User: The target is a bacterial MaoC-like domain-containing protein.

Target sequence: MNIYKFEELSVGLKKSFEIKITETMMSDFCKLSSDINPLHTSEDYAKQAGFQSRVVYGQLVASFYSTLVGVHLPGKYAILQGIDTKFNKPVFVGDTLCIEGEISFKHDNFKLIEIKAKIRNQEKKKVSGAKITVGLLG

Starting nanobody, numbered sequentially along its chain: QVQLQESGGGLVQAGGSLRLSCAVSGIAASKANIYWYRQAPGKQRELVAIILSAGIIKYADSAKGRFTISRDNTKNTVYLQMDNLKPEDTAVYYCNARKFYDQYWGQGTQVTVSS

Predicted structure:
Amino acid sequence: MNIYKFEELSVGLKKSFEIKITETMMSDFCKLSSDINPLHTSEDYAKQAGFQSRVVYGQLVASFYSTLVGVHLPGKYAILQGIDTKFNKPVFVGDTLCIEGEISFKHDNFKLIEIKAKIRNQEKKKVSGAKITVGLLG
Amino acid sequence: QVQLQESGGGLVQAGGSLRLSCAVSGIAASKANIYWYRQAPGKQRELVAIILSAGIIKYADSAKGRFTISRDNTKNTVYLQMDNLKPEDTAVYYCNARKFYDQYWGQGTQVTVSS
Repeated sequence: MNIYKFEELSVGLKKSFEIKITETMMSDFCKLSSDINPLHTSEDYAKQAGFQSRVVYGQLVASFYSTLVGVHLPGKYAILQGIDTKFNKPVFVGDTLCIEGEISFKHDNFKLIEIKAKIRNQEKKKVSGAKITVGLLG
Repeated sequence: QVQLQESGGGLVQAGGSLRLSCAVSGIAASKANIYWYRQAPGKQRELVAIILSAGIIKYADSAKGRFTISRDNTKNTVYLQMDNLKPEDTAVYYCNARKFYDQYWGQGTQVTVSS
């Protein structure tokens, strides 16, 4: 877990991490969210809808923006104050995602940063993007 | 295309009030972070007030207690109510919208506070 103080943050600072999407993550997110939609739970339904397999929840993919902010950039002192997210491509179980964030704005008087974030799959294709507004406690 | 248009500036006596408007088109103001900046002649642009998409509001120290930012979602407009104006508040006031990877600027509205 990183521990950036506000003064240590600068525009252009980047952090990234990788995560592999597992079947356990799918079942845990289904249980947690109560989202039983067959797009996420039925292979036959998803294939009839034109996907190669059950589609990973967009919000499960987006949950890793919380990891980006709370663990990596800025880490411990982060308070997530807003997120604007788009989903560009479907994600499937077994995909390896690279989550990258870069500080795009810093407001010294407000202890506030904005992070331009993106998620790419193992084929380097963008599956999601976000702008994340983060306040700092320390 | 996204456009921001400031209005409501003008000449006012010290101690007076003005309400600035930032009319937003092409995006929902409620889904953007909206910033009010000002720039006095010969000075750098400074941030005055913020309303985040989530509704969190922040003010610069120079604005606290005198300025109020608000958003009207039905009119897609953000306001800056400025009370107890001082000559040092004289500046061009700009709104700035930040949504996703993009940002947008208005052209500004002049505020002049006479003593």

Reply: All structures and binding effects here are computed rather than measured.

User: What does F100->L, in the binder's CDR3, do?

Reply: This mutant is predicted to bind more weakly than the starting design, which remains the incumbent, the best so far. Binder F100 lies against target D84, K86, G129 and A130, and its backbone hydrogen-bonds to D84. The leucine mutant cannot be placed reliably, but a smaller, branched side chain probably covers this stretch of strands less well than a flat ring.

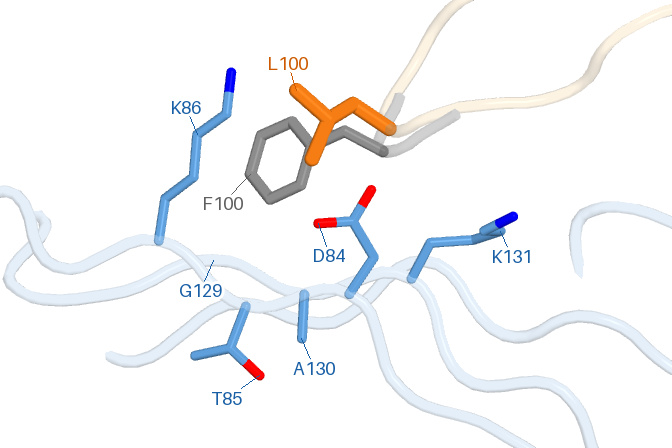
F100->L laid onto the incumbent's pose, with the old side chain gray, the new one orange and target residues, including D84, K86 and A130, blue. Dashes in these pictures mark polar contacts in a single prediction; a bond that most other predictions lack is treated as absent in the text.

User: And Y35->F, in CDR1?

Reply: Predicted binding is about the same, so the replacement is not kept. Binder Y35 rests on target H107 and hydrogen-bonds to E114. Phenylalanine lacks the hydroxyl for that bond and leans on target F105 instead, which suggests that the bond is dispensable as long as a ring remains.

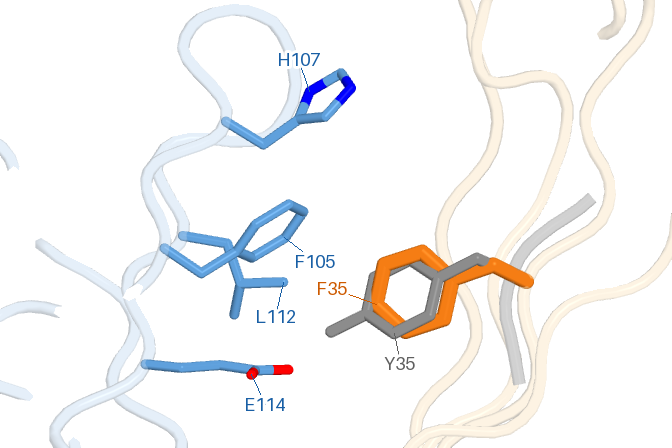
Y35->F beside target F105, H107, L112 and E114.

User: What about a polar residue in CDR3, with F100->N?

Reply: The modelled interaction gets weaker, and no dependable binding arrangement emerges. Asparagine could still offer a backbone hydrogen bond to target D84, so the likelier loss is the ring's broad contact around K86, G129 and A130.

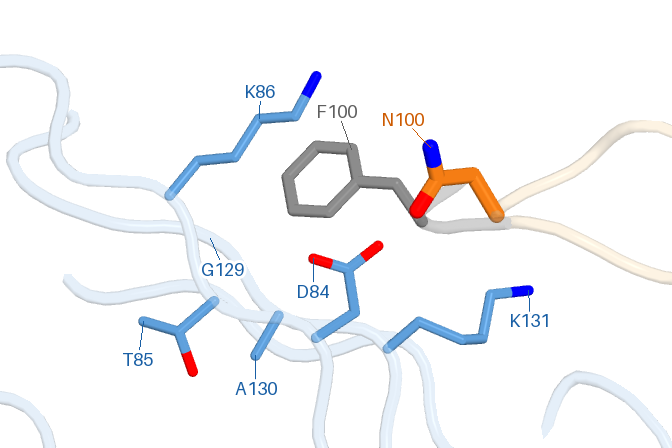
F100->N among target D84, T85, K86, G129 and A130.

User: How does F100->R compare with the incumbent?

Reply: It comes out behind in the prediction. Arginine might in principle pair with target D84, but it would also bring positive charge near K86 and K131. Its contacts are uncertain, though the results for leucine, asparagine and arginine together point to a preference for an aromatic ring.

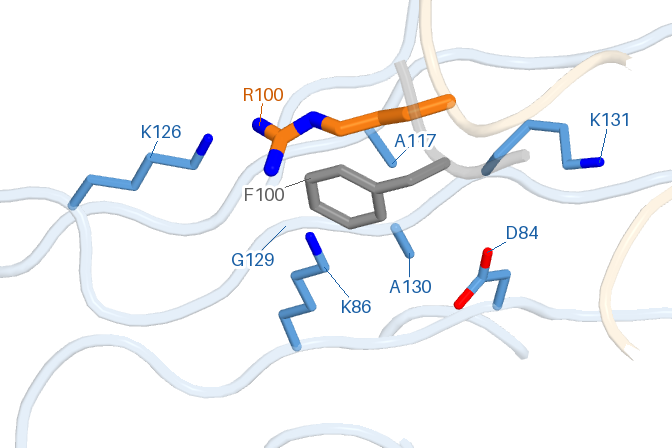
F100->R overlaid on the incumbent's pose, near target D84, K86, K126 and K131.

User: What happens with I56->R in CDR2 together with Y101->F in CDR3?

Reply: The pair is predicted to diminish binding. In the incumbent, I56 touches target Q81, while Y101 lies along target K116 and hydrogen-bonds to the backbone of A117. One replacement puts a charge at a packing position and the other removes a hydroxyl. Either could be responsible, and the mutant's structure is too uncertain to tell.

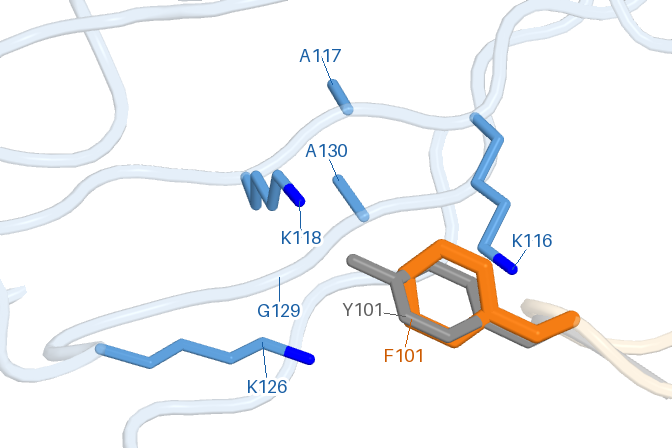
Y101->F laid onto the incumbent's pose, with target K116, A117, K118 and A130.

User: And Y101->W with Q103->E, both in CDR3?

Reply: This mutant comes out level in the prediction, so the incumbent stays. Tryptophan keeps the contact with target K116, reaches G129 and hydrogen-bonds to the backbone of A130 in place of A117. Another aromatic hydrogen-bond donor thus seems acceptable here. Binder residue 103 makes no lasting target contact as either glutamine or glutamate.

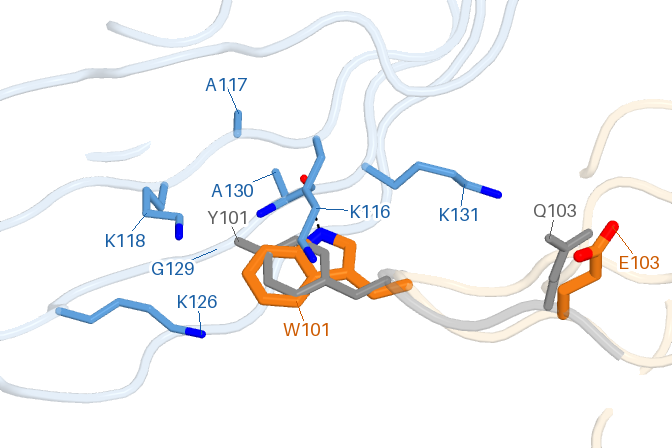
Y101->W and Q103->E, with target K116, A117, G129 and A130.

User: What does a positive charge do in CDR1, with Y35->K?

Reply: The mutant is expected to bind more weakly. A salt bridge to target E114 is conceivable, but there is no trustworthy placement to support one. Since phenylalanine is tolerated, the cost probably comes from trading a ring near target H107 for a flexible, charged chain.

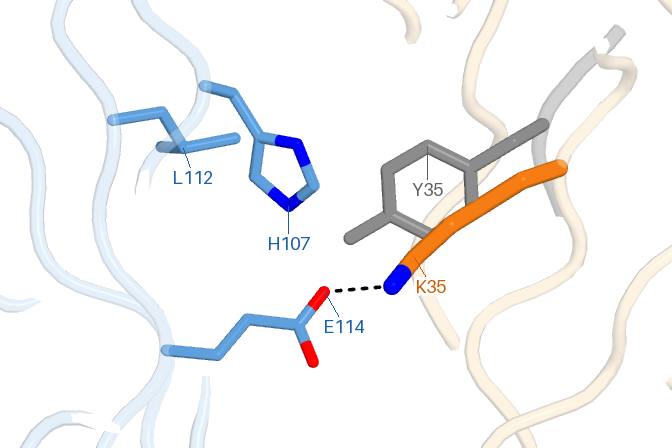
Y35->K next to target H107, L112 and E114.

User: Suppose Y35->F is combined with K99->R in CDR3?

Reply: Together they weaken the modelled interaction. In the incumbent, Y35 hydrogen-bonds to target E114 and K99 forms a salt bridge with target D84, whereas the mutant's contacts are unresolved. Y35->F alone is neutral, so suspicion falls on the arginine or the combination. Arginine keeps the charge, but its broader tip may fit D84 less well.

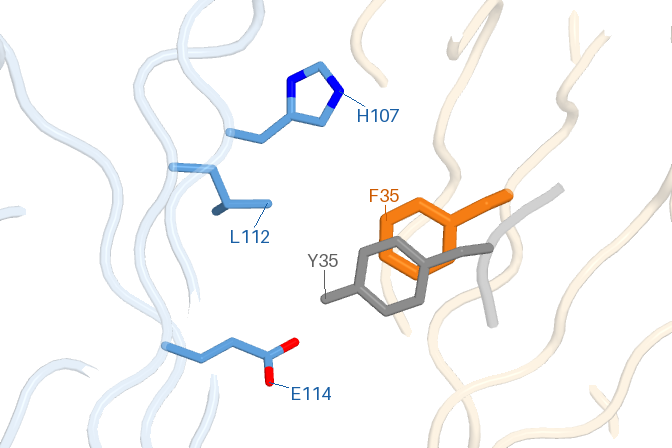
The Y35->F replacement of this pair, with target H107, L112 and E114.

User: What about Q103->D alone?

Reply: It falls behind in the prediction. Binder Q103 has no persistent partner on the target, and the mutant has no well-defined position, so the contacts do not explain this result.

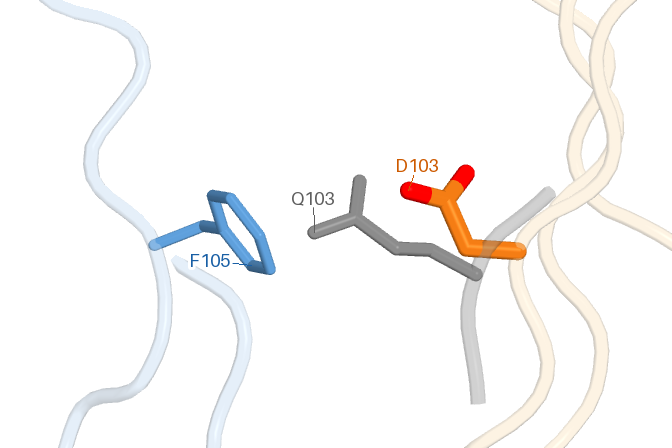
Q103->D shown with target F105.

User: How does N33->G, in CDR1, fare?

Reply: Binding is predicted to diminish. Binder N33 hydrogen-bonds to target T133, and glycine has no side chain to offer it. The mutant's placement is unclear, but losing that bond and making the loop more flexible are both plausible costs.

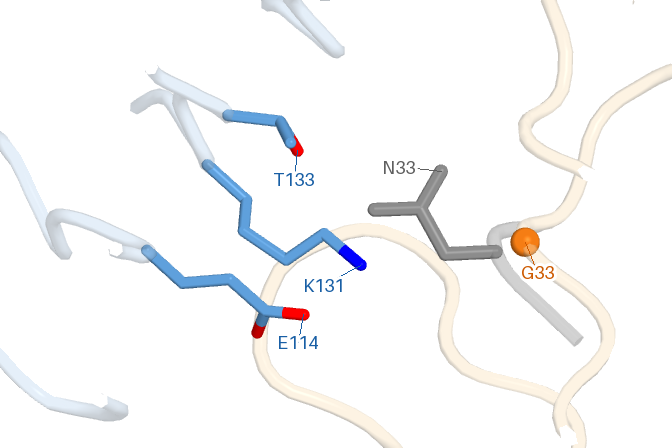
N33->G near target E114, K131 and T133.

User: And K99->A?

Reply: The modelled interaction gets weaker, leaving the starting design as the incumbent. Alanine cannot make the salt bridge from binder K99 to target D84. No reliable structure shows what happens instead, but this result and the arginine pair both fit a site that suits lysine's charge and shape.

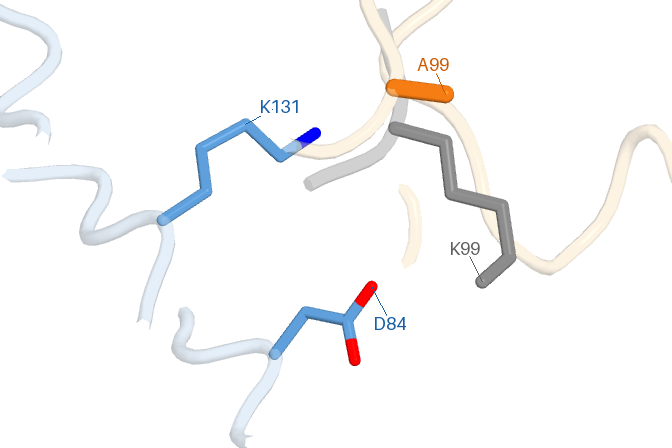
K99->A with target D84 and K131.

User: What comes of Y35->F together with Y59->F in CDR2?

Reply: This mutant is predicted to bind more tightly and becomes the incumbent, carrying both replacements forward. Binder F35 gives up the hydrogen bond to target E114 and sits against both F105 and H107. Binder residue 59 only grazes target F110 before and after, and binder R98 loses its backbone hydrogen bond to target K131. Because Y35->F alone changes little, Y59->F appears to matter, by itself or in combination, though the contacts do not show how.

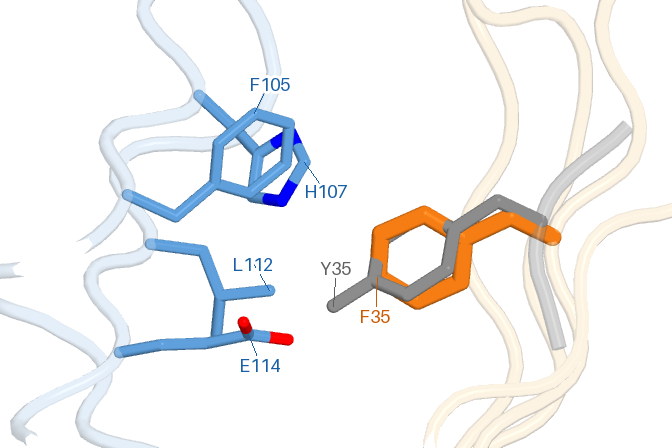
Y35->F in this double mutant, among target F105, H107, L112 and E114.

User: On that background, what does A54->T do in CDR2?

Reply: It comes out ahead in the prediction and is kept. Binder A54 scarcely reaches target Q81, whereas threonine hydrogen-bonds to that residue's backbone. Binder K58 also gains a hydrogen bond to Q81, and binder R98 now rests against target E114. The added hydroxyl plausibly anchors CDR2 to this strand and helps its neighbours settle.

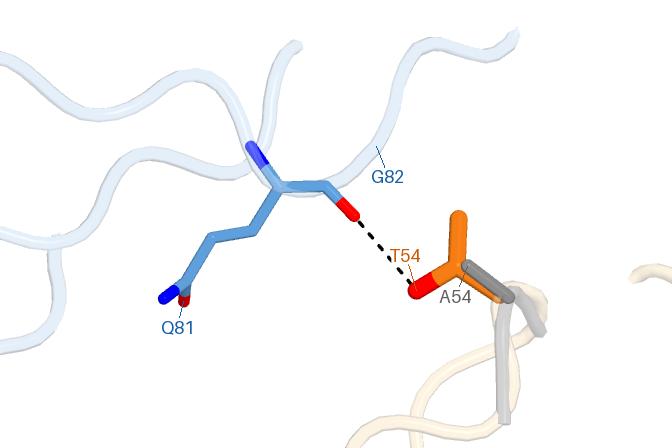
A54->T beside target Q81 and G82.

User: What about Y101->H in CDR3?

Reply: The modelled interaction gets far weaker, so tyrosine stays. In the incumbent, Y101 lies against target K116 and A130 and hydrogen-bonds to the backbone of A117. The histidine mutant cannot be positioned with confidence. Given that tryptophan is tolerated in an earlier pair, histidine may be too small and polar to cover this patch while reaching the backbone.

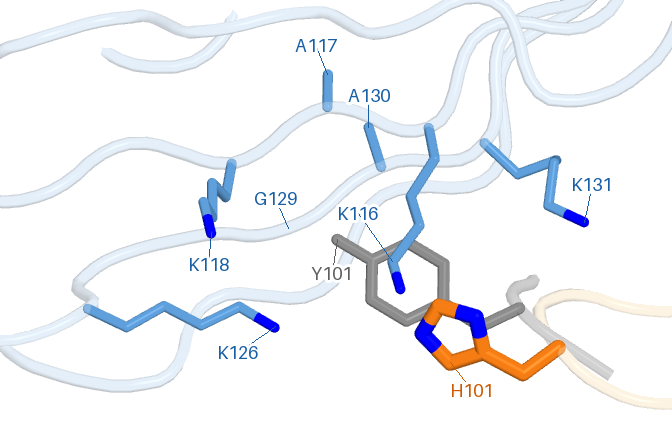
Y101->H with target K116, A117, G129 and A130.

User: And N33->F in CDR1?

Reply: That mutant lands far behind in the prediction and is dropped. Phenylalanine's side chain cannot hydrogen-bond to target T133 as asparagine's can. Its own contacts are unknown, but a bulky nonpolar ring probably suits the polar surface around target E114 and T133 poorly.

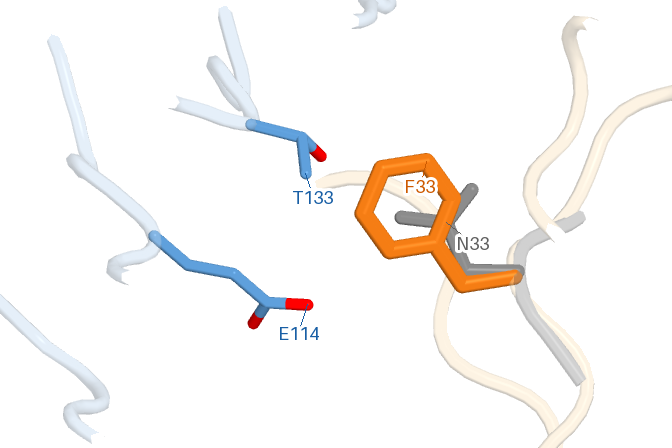
N33->F superimposed on the incumbent's pose, near target E114 and T133.

User: How about N33->D?

Reply: It is predicted to boost binding greatly and joins the incumbent. Aspartate is close to asparagine in size, keeps the hydrogen bond to target T133 and adds a salt bridge to target K131. Binder R98 regains its backbone hydrogen bond to K131 and no longer holds its positive charge close to that lysine. These gains apparently outweigh D33's nearness to the negative target E114 and the loss of a backbone hydrogen bond from binder F100 to K131. Glycine and phenylalanine offer neither the polar group nor the charge.

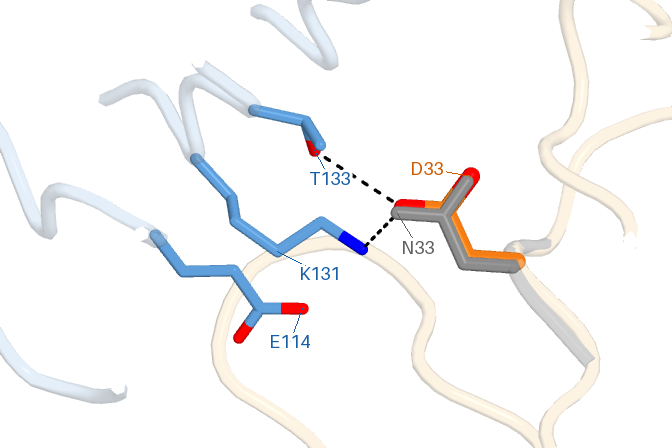
N33->D among target E114, K131 and T133.

User: Which design is best overall, and what does this target want from a binder?

Reply: The best carries N33->D, Y35->F, A54->T and Y59->F. It is predicted to bind far more tightly than the starting design, with a confidently modelled interface.

Final sequence: QVQLQESGGGLVQAGGSLRLSCAVSGIAASKADIFWYRQAPGKQRELVAIILSTGIIKFADSAKGRFTISRDNTKNTVYLQMDNLKPEDTAVYYCNARKFYDQYWGQGTQVTVSS

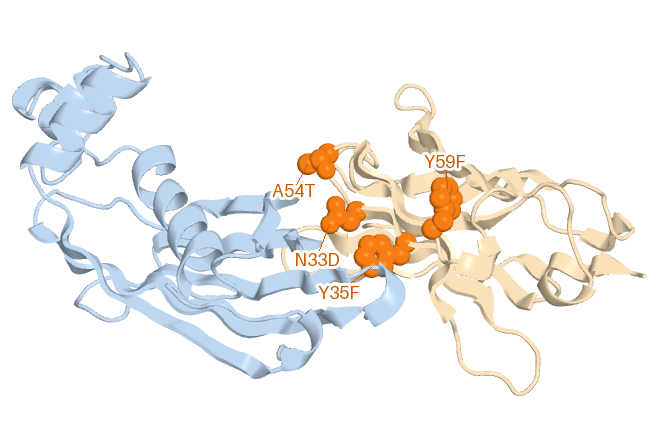
The final complex, with the target pale blue, the binder pale orange and the side chains that differ from the start as orange spheres.

The predictions favor a binder that lays aromatic rings on the target's strands and matches the charges around them. In CDR3, that means phenylalanine at 100 over target D84 to K86, G129 and A130, and a large aromatic hydrogen-bond donor at 101 along target K116. The favored charge pairs join binder D33 to target K131, binder R98 to target E114 and binder K99 to target D84.

They also favor a ring at binder 35 near target F105, and threonine at 54 to reach the backbone of target Q81. Binder L47, I50, K58 and A60 gather around the helical target F110, although no mutant tests those positions. Phenylalanine at 59 is favored alongside F35 for reasons that remain unclear.

The predictions argue against nonaromatic residues at binder 100, histidine at 101, lysine at 35, alanine and possibly arginine at 99, aspartate at 103, and glycine or a bulky ring at 33. On this surface they reward modest replacements that preserve the existing fit, especially those that give a nearby polar group on the target a partner.